The target was the signal recognition particle 19 kDa protein from a Thermoplasmatales archaeon.

Target sequence: MREEQRYVLWPVYFDRRATRKQGRRVAREQAVPNPRTDEVLRAARKAGLEAEKQEKAAYPGRWWQREGRILVETEQSKTDIIHAVAQHLAKSRES

Starting binder sequence: SLLRRFISLLYQVVDGKISFSEVERYYREIRNSLAPDKRKLLEIAVENGKEFLENYPREDFLMFADAAYEYVMQ

The predicted pose of the binder on its target:
Amino acid sequence: MREEQRYVLWPVYFDRRATRKQGRRVAREQAVPNPRTDEVLRAARKAGLEAEKQEKAAYPGRWWQREGRILVETEQSKTDIIHAVAQHLAKSRES
Amino acid sequence: SLLRRFISLLYQVVDGKISFSEVERYYREIRNSLAPDKRKLLEIAVENGKEFLENYPREDFLMFADAAYEYVMQ
Repeated sequence: MREEQRYVLWPVYFDRRATRKQGRRVAREQAVPNPRTDEVLRAARKAGLEAEKQEKAAYPGRWWQREGRILVETEQSKTDIIHAVAQHLAKSRES
Repeated sequence: SLLRRFISLLYQVVDGKISFSEVERYYREIRNSLAPDKRKLLEIAVENGKEFLENYPREDFLMFADAAYEYVMQ
């Protein structure tokens, strides 16, 4: 894919506490409990992605929390970057 | 109740029966009657609901309304 795309990644995508209906986008085994937006940002950057945080955004399914979200610019597919970010996020939780 | 009416207005926006400004107006009418924790909660709902309606796909506002129903009406 030669064109860069701009994707939104929500912390809930990676949240082991969430069901897929609630917004989780990776297998529970690949998710972490209670991922914070700054952790997701760091994981995205460690995966080599061009990423920035939008601090005041709220996920519609968890609207009462302004947890923020990550904006990523990439030539990779959204599915691929979700799995790459999940891998680095899980690795950061090891220790 | 005031909270039940607020939720009802959200679904009327979903159905296209009223604009979101009607939700904002109702909140302003009732905000001083709300306990502080409920006032803060509905203020967030109004601010974020407007963002969801204006800048997100239509299904995201419905997701918001359903989540508001579940969170507020329990």

All structures and binding outcomes here were computer predictions rather than measurements.

The first round changed the binder from L to A at position 41, F to G at 52 and A to P at 67. L41 had touched target W63, F52 target A58, Y59, P60 and W63, and A67 target G61. Once these mutations were introduced, predicted binding became far weaker. No reliable pose emerged, probably because nonpolar surface was removed and glycine and proline destabilize helices.

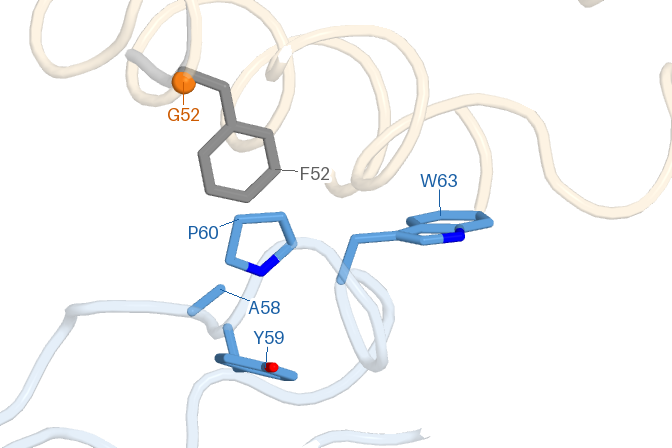
F to G at binder position 52, overlaid on the earlier pose near target A58, Y59, P60 and W63, with the old side chain gray, the new orange and the target blue. Dashes in these pictures mark polar contacts in a single prediction; only those that persist from model to model count as bonds in the text.

Round 2 changed E to Q at position 47 and F to V at 64. E47 had formed a salt bridge with target R66, while F64 lay against target P60 and W63. In this model, the pair left the binder far worse at binding. Its placement was uncertain; losing the charge or the aromatic ring could have been responsible.

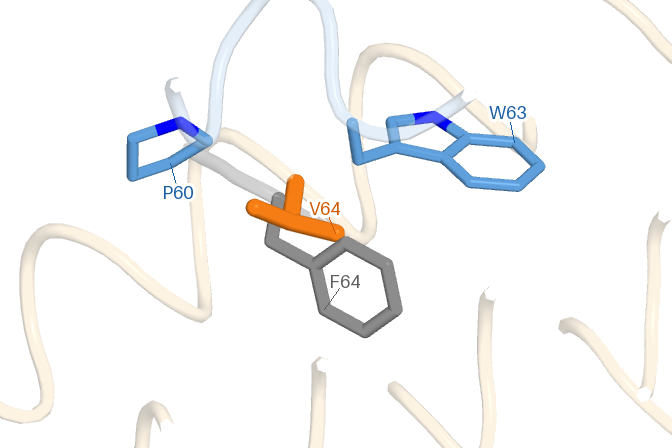
F to V at position 64, overlaid on the earlier pose near target P60 and W63.

Round 3 changed Y to F at position 27, D to Y at 37 and Y to K at 71. Only Y71 had steadily touched the target, at W63 and W64. With these mutations, the binder was predicted to grip better and became the running best. K71 kept both partners, plausibly through its long hydrocarbon stem, while binder Y56 loosened from target W10 and P60. The contacts did not explain the gain.

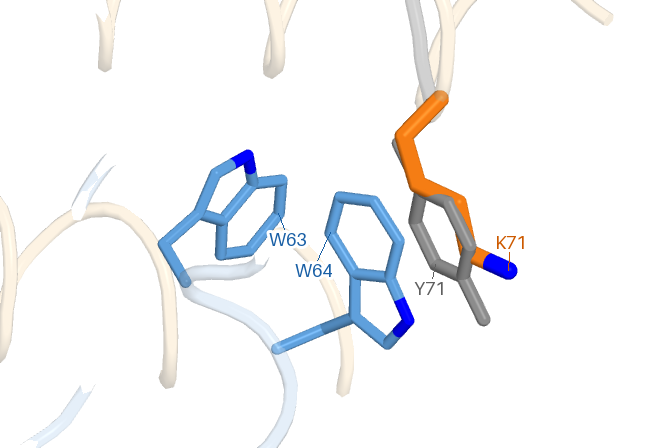
Y to K at position 71, beside target W63 and W64.

Round 4 changed Y to S at position 56, A to M at 67 and K to I at 71. Y56, in a loop, had only grazed the target, whereas A67 met target G61 and K71 target W63 and W64. Carrying these mutations, the modelled complex appeared far less stable than the running best. No dependable pose resulted; methionine may have been too large beside target G61.

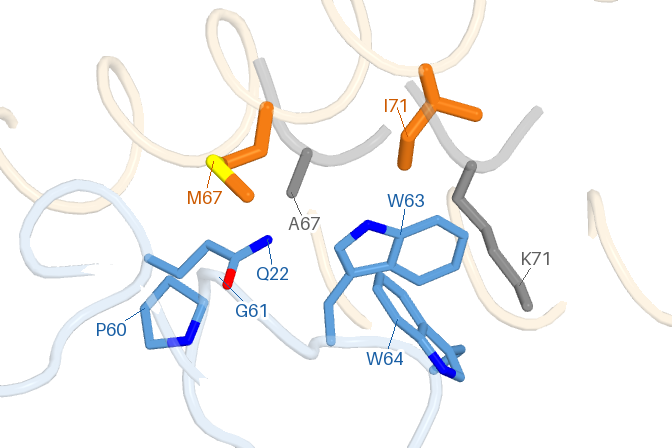
A to M at position 67 and K to I at 71, overlaid on the earlier pose near target G61, W63 and W64.

Round 5 changed F to P at position 52, Y to F at 56 and A to L at 68. F52 had covered target A58, P60 and W63, Y56 was marginal, and A68 adjoined target W63. Predicted engagement of the target waned sharply, with no settled pose. Proline may have distorted helix 3, or leucine crowded the tryptophan.

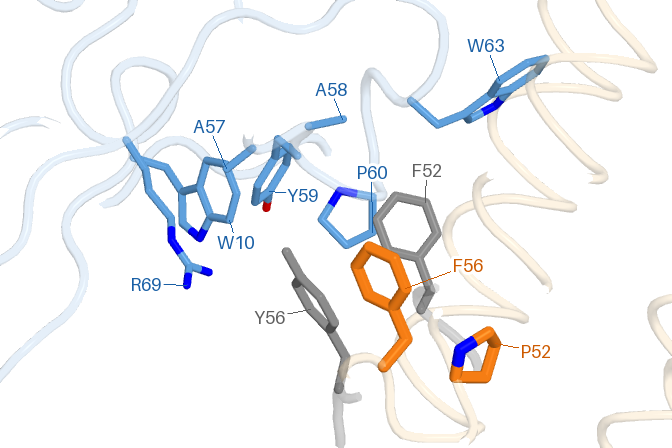
Y to F at position 56 and F to P at 52, overlaid on the earlier pose near target W10, P60 and W63.

Round 6 changed A to E at position 45, F to Y at 52 and F to L at 64. All three original residues had touched target W63. Were the binder to take on these mutations, the expected result would be a large loss of binding. The pose was unresolved, possibly because a charge was forced against the tryptophan or the ring at 64 was lost.

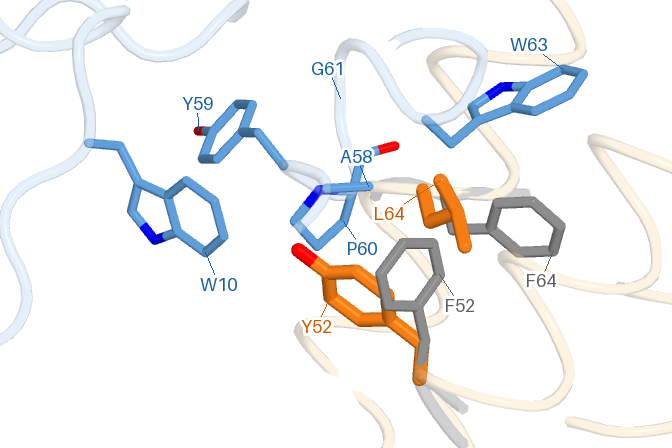
F to Y at position 52 and F to L at 64, overlaid on the earlier pose near target A58, P60 and W63.

Round 7 changed F to Y at position 52, D to N at 66 and A to S at 67. F52 had rested on target A58, P60 and W63, A67 on target G61, and D66 had no steady partner. Once these were introduced, the design became a tighter predicted binder and the running best. Y52 and S67 kept those contacts and added hydrogen bonds, Y52 to the backbone of target A58, and S67 to the backbone of target G61 and to target W63. Both hydroxyls plausibly helped by pairing with polar loop atoms at little cost in bulk. Round 6 had therefore probably suffered from its other mutations.

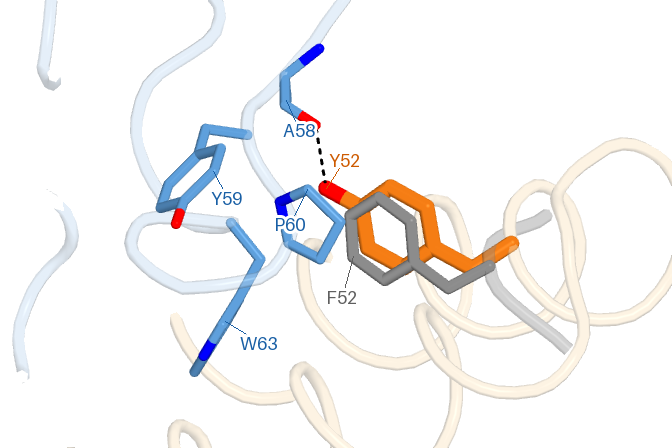
F to Y at position 52, beside target A58, Y59, P60 and W63.

Round 8 changed A to Y at position 45, F to Y at 64 and A to E at 68, all sites bordering target W63. In this model, the mutations left the binder far worse at binding, without a credible pose. Larger or more polar side chains likely fitted this snug pocket poorly.

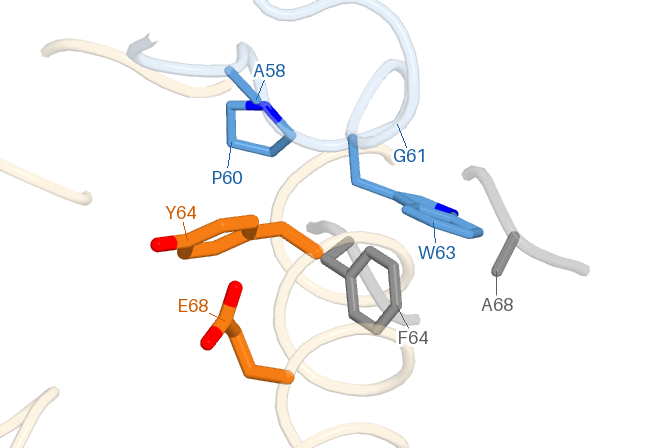
F to Y at position 64 and A to E at 68, near target P60, G61 and W63.

Round 9 changed I to L at position 44 and Y to L at 56. I44 had contacted target W63, and in the running best Y56 again leaned on target W10. With this pair, the binder was predicted to grip worse. L44 still met target W63, but L56 merely brushed target P60, suggesting that leucine lacked the reach to cover target W10.

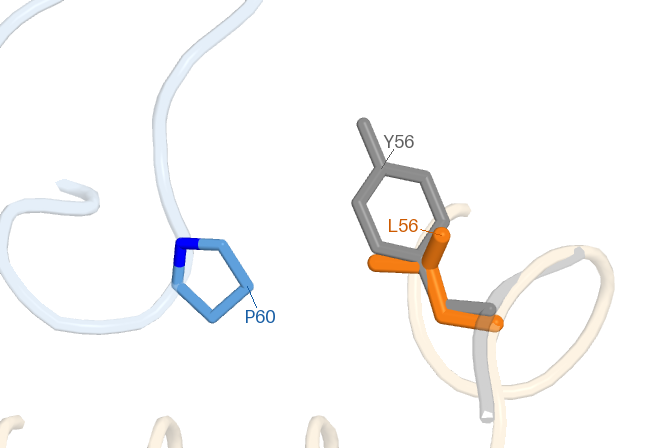
Y to L at position 56 near target P60, with the old binder overlaid on the new pose.

Round 10 changed F to Y at position 64, S to L at 67 and K to E at 71. All had touched target W63, with S67 hydrogen-bonding to it and to target G61, and K71 also reaching target W64. Carrying these mutations, the modelled complex appeared far less stable than the running best. Its geometry was uncertain, but leucine could not have made serine's side-chain hydrogen bonds and may have crowded the loop.

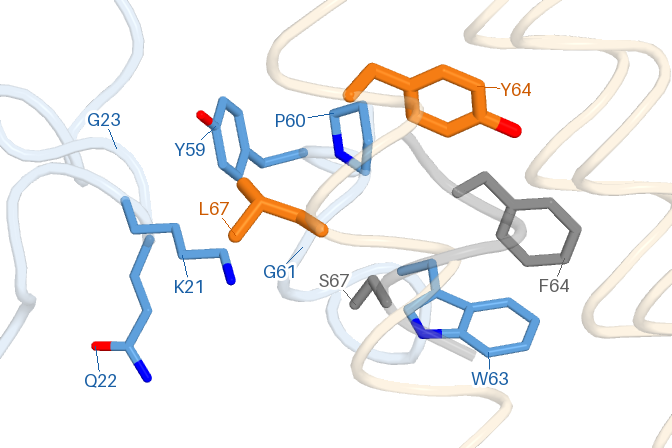
S to L at position 67 and F to Y at 64, near target P60, G61 and W63.

Round 11 changed R to K at position 31 and Y to L at 69, neither of which had steadily touched the target. Predicted engagement intensified, and this variant became the running best. The new residues also lacked steady partners, so contacts offered no explanation.

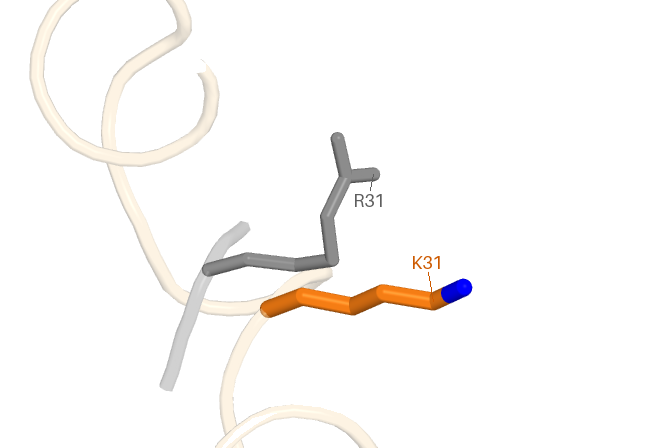
R to K at position 31, with no target residue close enough to draw.

Round 12 changed Y to F at position 52, L to Y at 53 and L to K at 69. Only Y52 had engaged the target, covering A58, P60 and W63 and hydrogen-bonding to the A58 backbone. Adopting these mutations would be expected to weaken binding. F52 retained the packing but lost the hydrogen bond, and binder Y56 shifted from target W10 to P60. This agreed with a useful hydroxyl at 52, without isolating it.

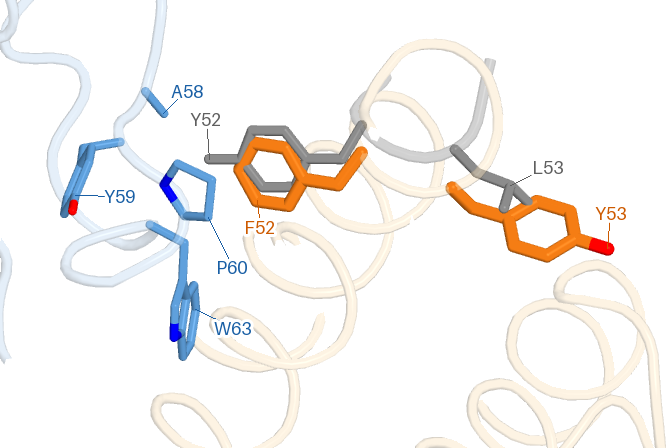
Y to F at position 52 and L to Y at 53, near target A58, P60 and W63.

Round 13 changed L to A at position 41, M to F at 63 and K to Q at 71. L41 had touched target W63, M63 target Y59, P60 and G61, and K71 target W63 and W64. Once these were introduced, predicted binding became far weaker, and no reliable pose remained. Alanine may have exposed the tryptophan, or a rigid ring fitted the loop less well than flexible methionine.

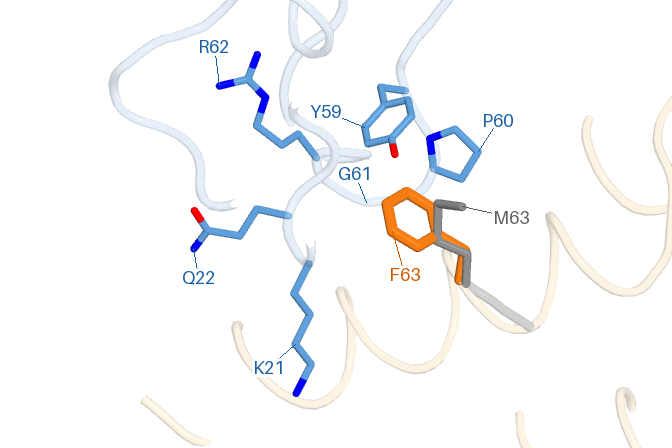
M to F at position 63, overlaid on the earlier pose near target Y59, P60 and G61.

Round 14 changed Y to L at position 52, M to Y at 63 and F to L at 64. Together, the original residues had enclosed target A58 to G61 and W63. In this model, the variant was far worse at binding and could not be placed with confidence. Moving aromatic bulk from 52 and 64 to 63 probably spoiled the fit.

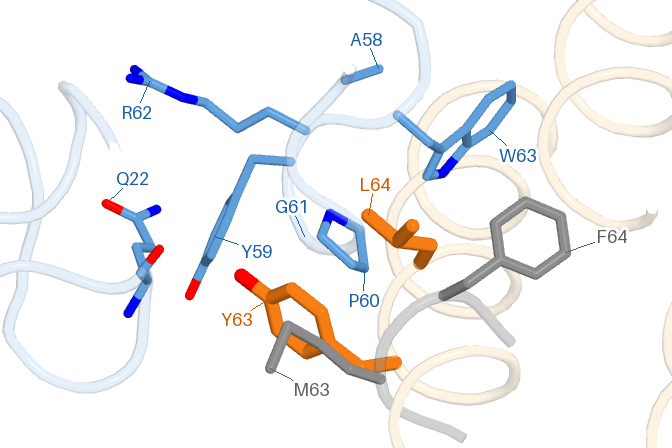
M to Y at position 63 and F to L at 64, overlaid on the earlier pose near target Y59, P60, G61 and W63.

Round 15 changed N to H at position 48, Y to Q at 56 and V to Y at 72. N48 had hydrogen-bonded to the backbone of target W63, V72 had touched that residue, and Y56 target W10. With these mutations, the predicted grip was far worse. H48 instead met target A58 and hydrogen-bonded to target R66, Q56 only skimmed target R69, and Y72 had no steady partner. Binder S67 switched its backbone bond from target G61 to P60, and binder A68 lost target W63. The hold on the tryptophan had apparently loosened.

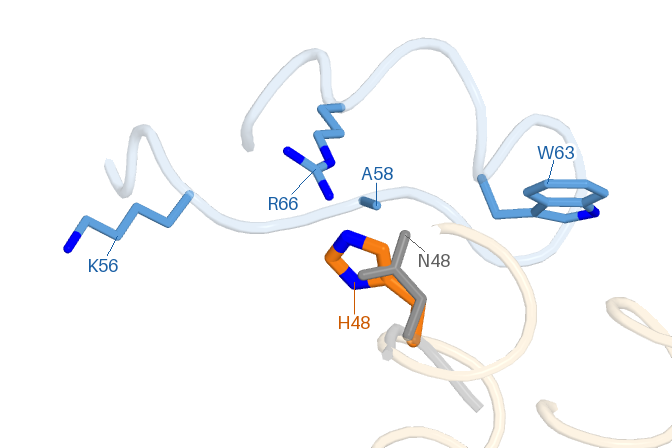
N to H at position 48, near target A58, W63 and R66.

Round 16 changed I to L at position 44, F to T at 64 and A to R at 68, each formerly against target W63. Carrying these mutations, the modelled complex appeared far less stable than the running best, with no trustworthy pose. Since L44 had kept its contact in round 9, the lost ring or bulky arginine seemed likelier causes.

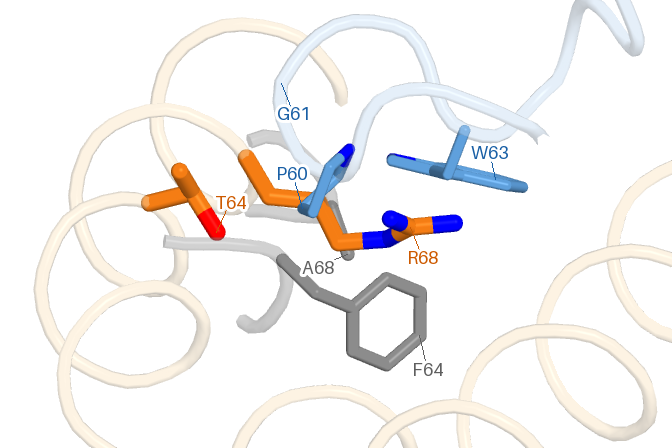
A to R at position 68 and F to T at 64, overlaid on the earlier pose near target P60, G61 and W63.

Round 17 changed I to V at position 30, N to I at 48 and Y to F at 52. I30 had no steady partner, while N48 and Y52 had hydrogen-bonded to the backbones of target W63 and A58, respectively. Predicted engagement waned sharply. The pose was indeterminate, perhaps because neither replacement could supply those bonds.

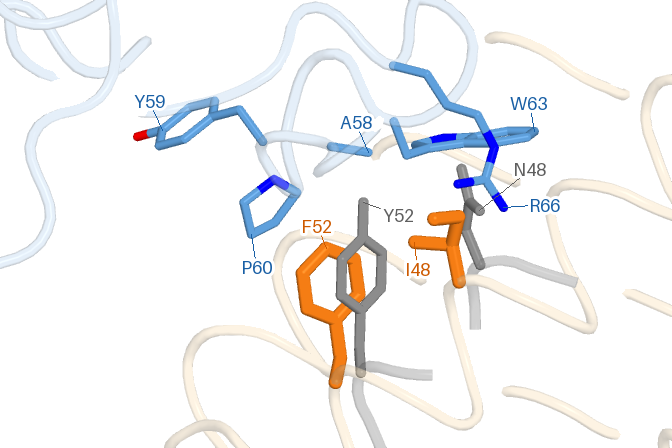
Y to F at position 52 and N to I at 48, near target A58, P60 and W63.

The overall best was the round 11 design, which combined the mutations of rounds 3, 7 and 11 and was predicted to bind far better than the start.

Final binder sequence: SLLRRFISLLYQVVDGKISFSEVERYFREIKNSLAPYKRKLLEIAVENGKEYLENYPREDFLMFANSALEKVMQ

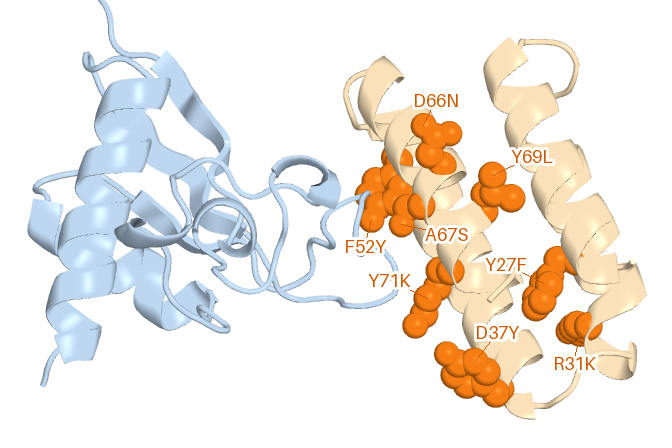
The final complex, with the target pale blue, the binder pale orange and side chains differing from the start as orange spheres.

The predictions favored a binder whose helices 3 and 4 enclosed target W63 and the loop preceding it. On the binder, this meant nonpolar L41, I44, F64 and V72, small A45 and A68, flexible M63 along target Y59 to G61, and D60 against target P60. K71 spanned target W63 and W64, and aromatic Y56 reached target W10. Favored polar groups were those that hydrogen-bonded to the target backbone: N48 to W63, Y52 to A58 and S67 to G61.

The predictions disfavored designs with bulk or charge at 45 and 68, large residues at 67, rings at 63, any tested replacement of F64, proline or glycine in the contact helices, or loss of the backbone hydrogen bonds. Because every round combined mutations, these preferences for individual positions remained inferences.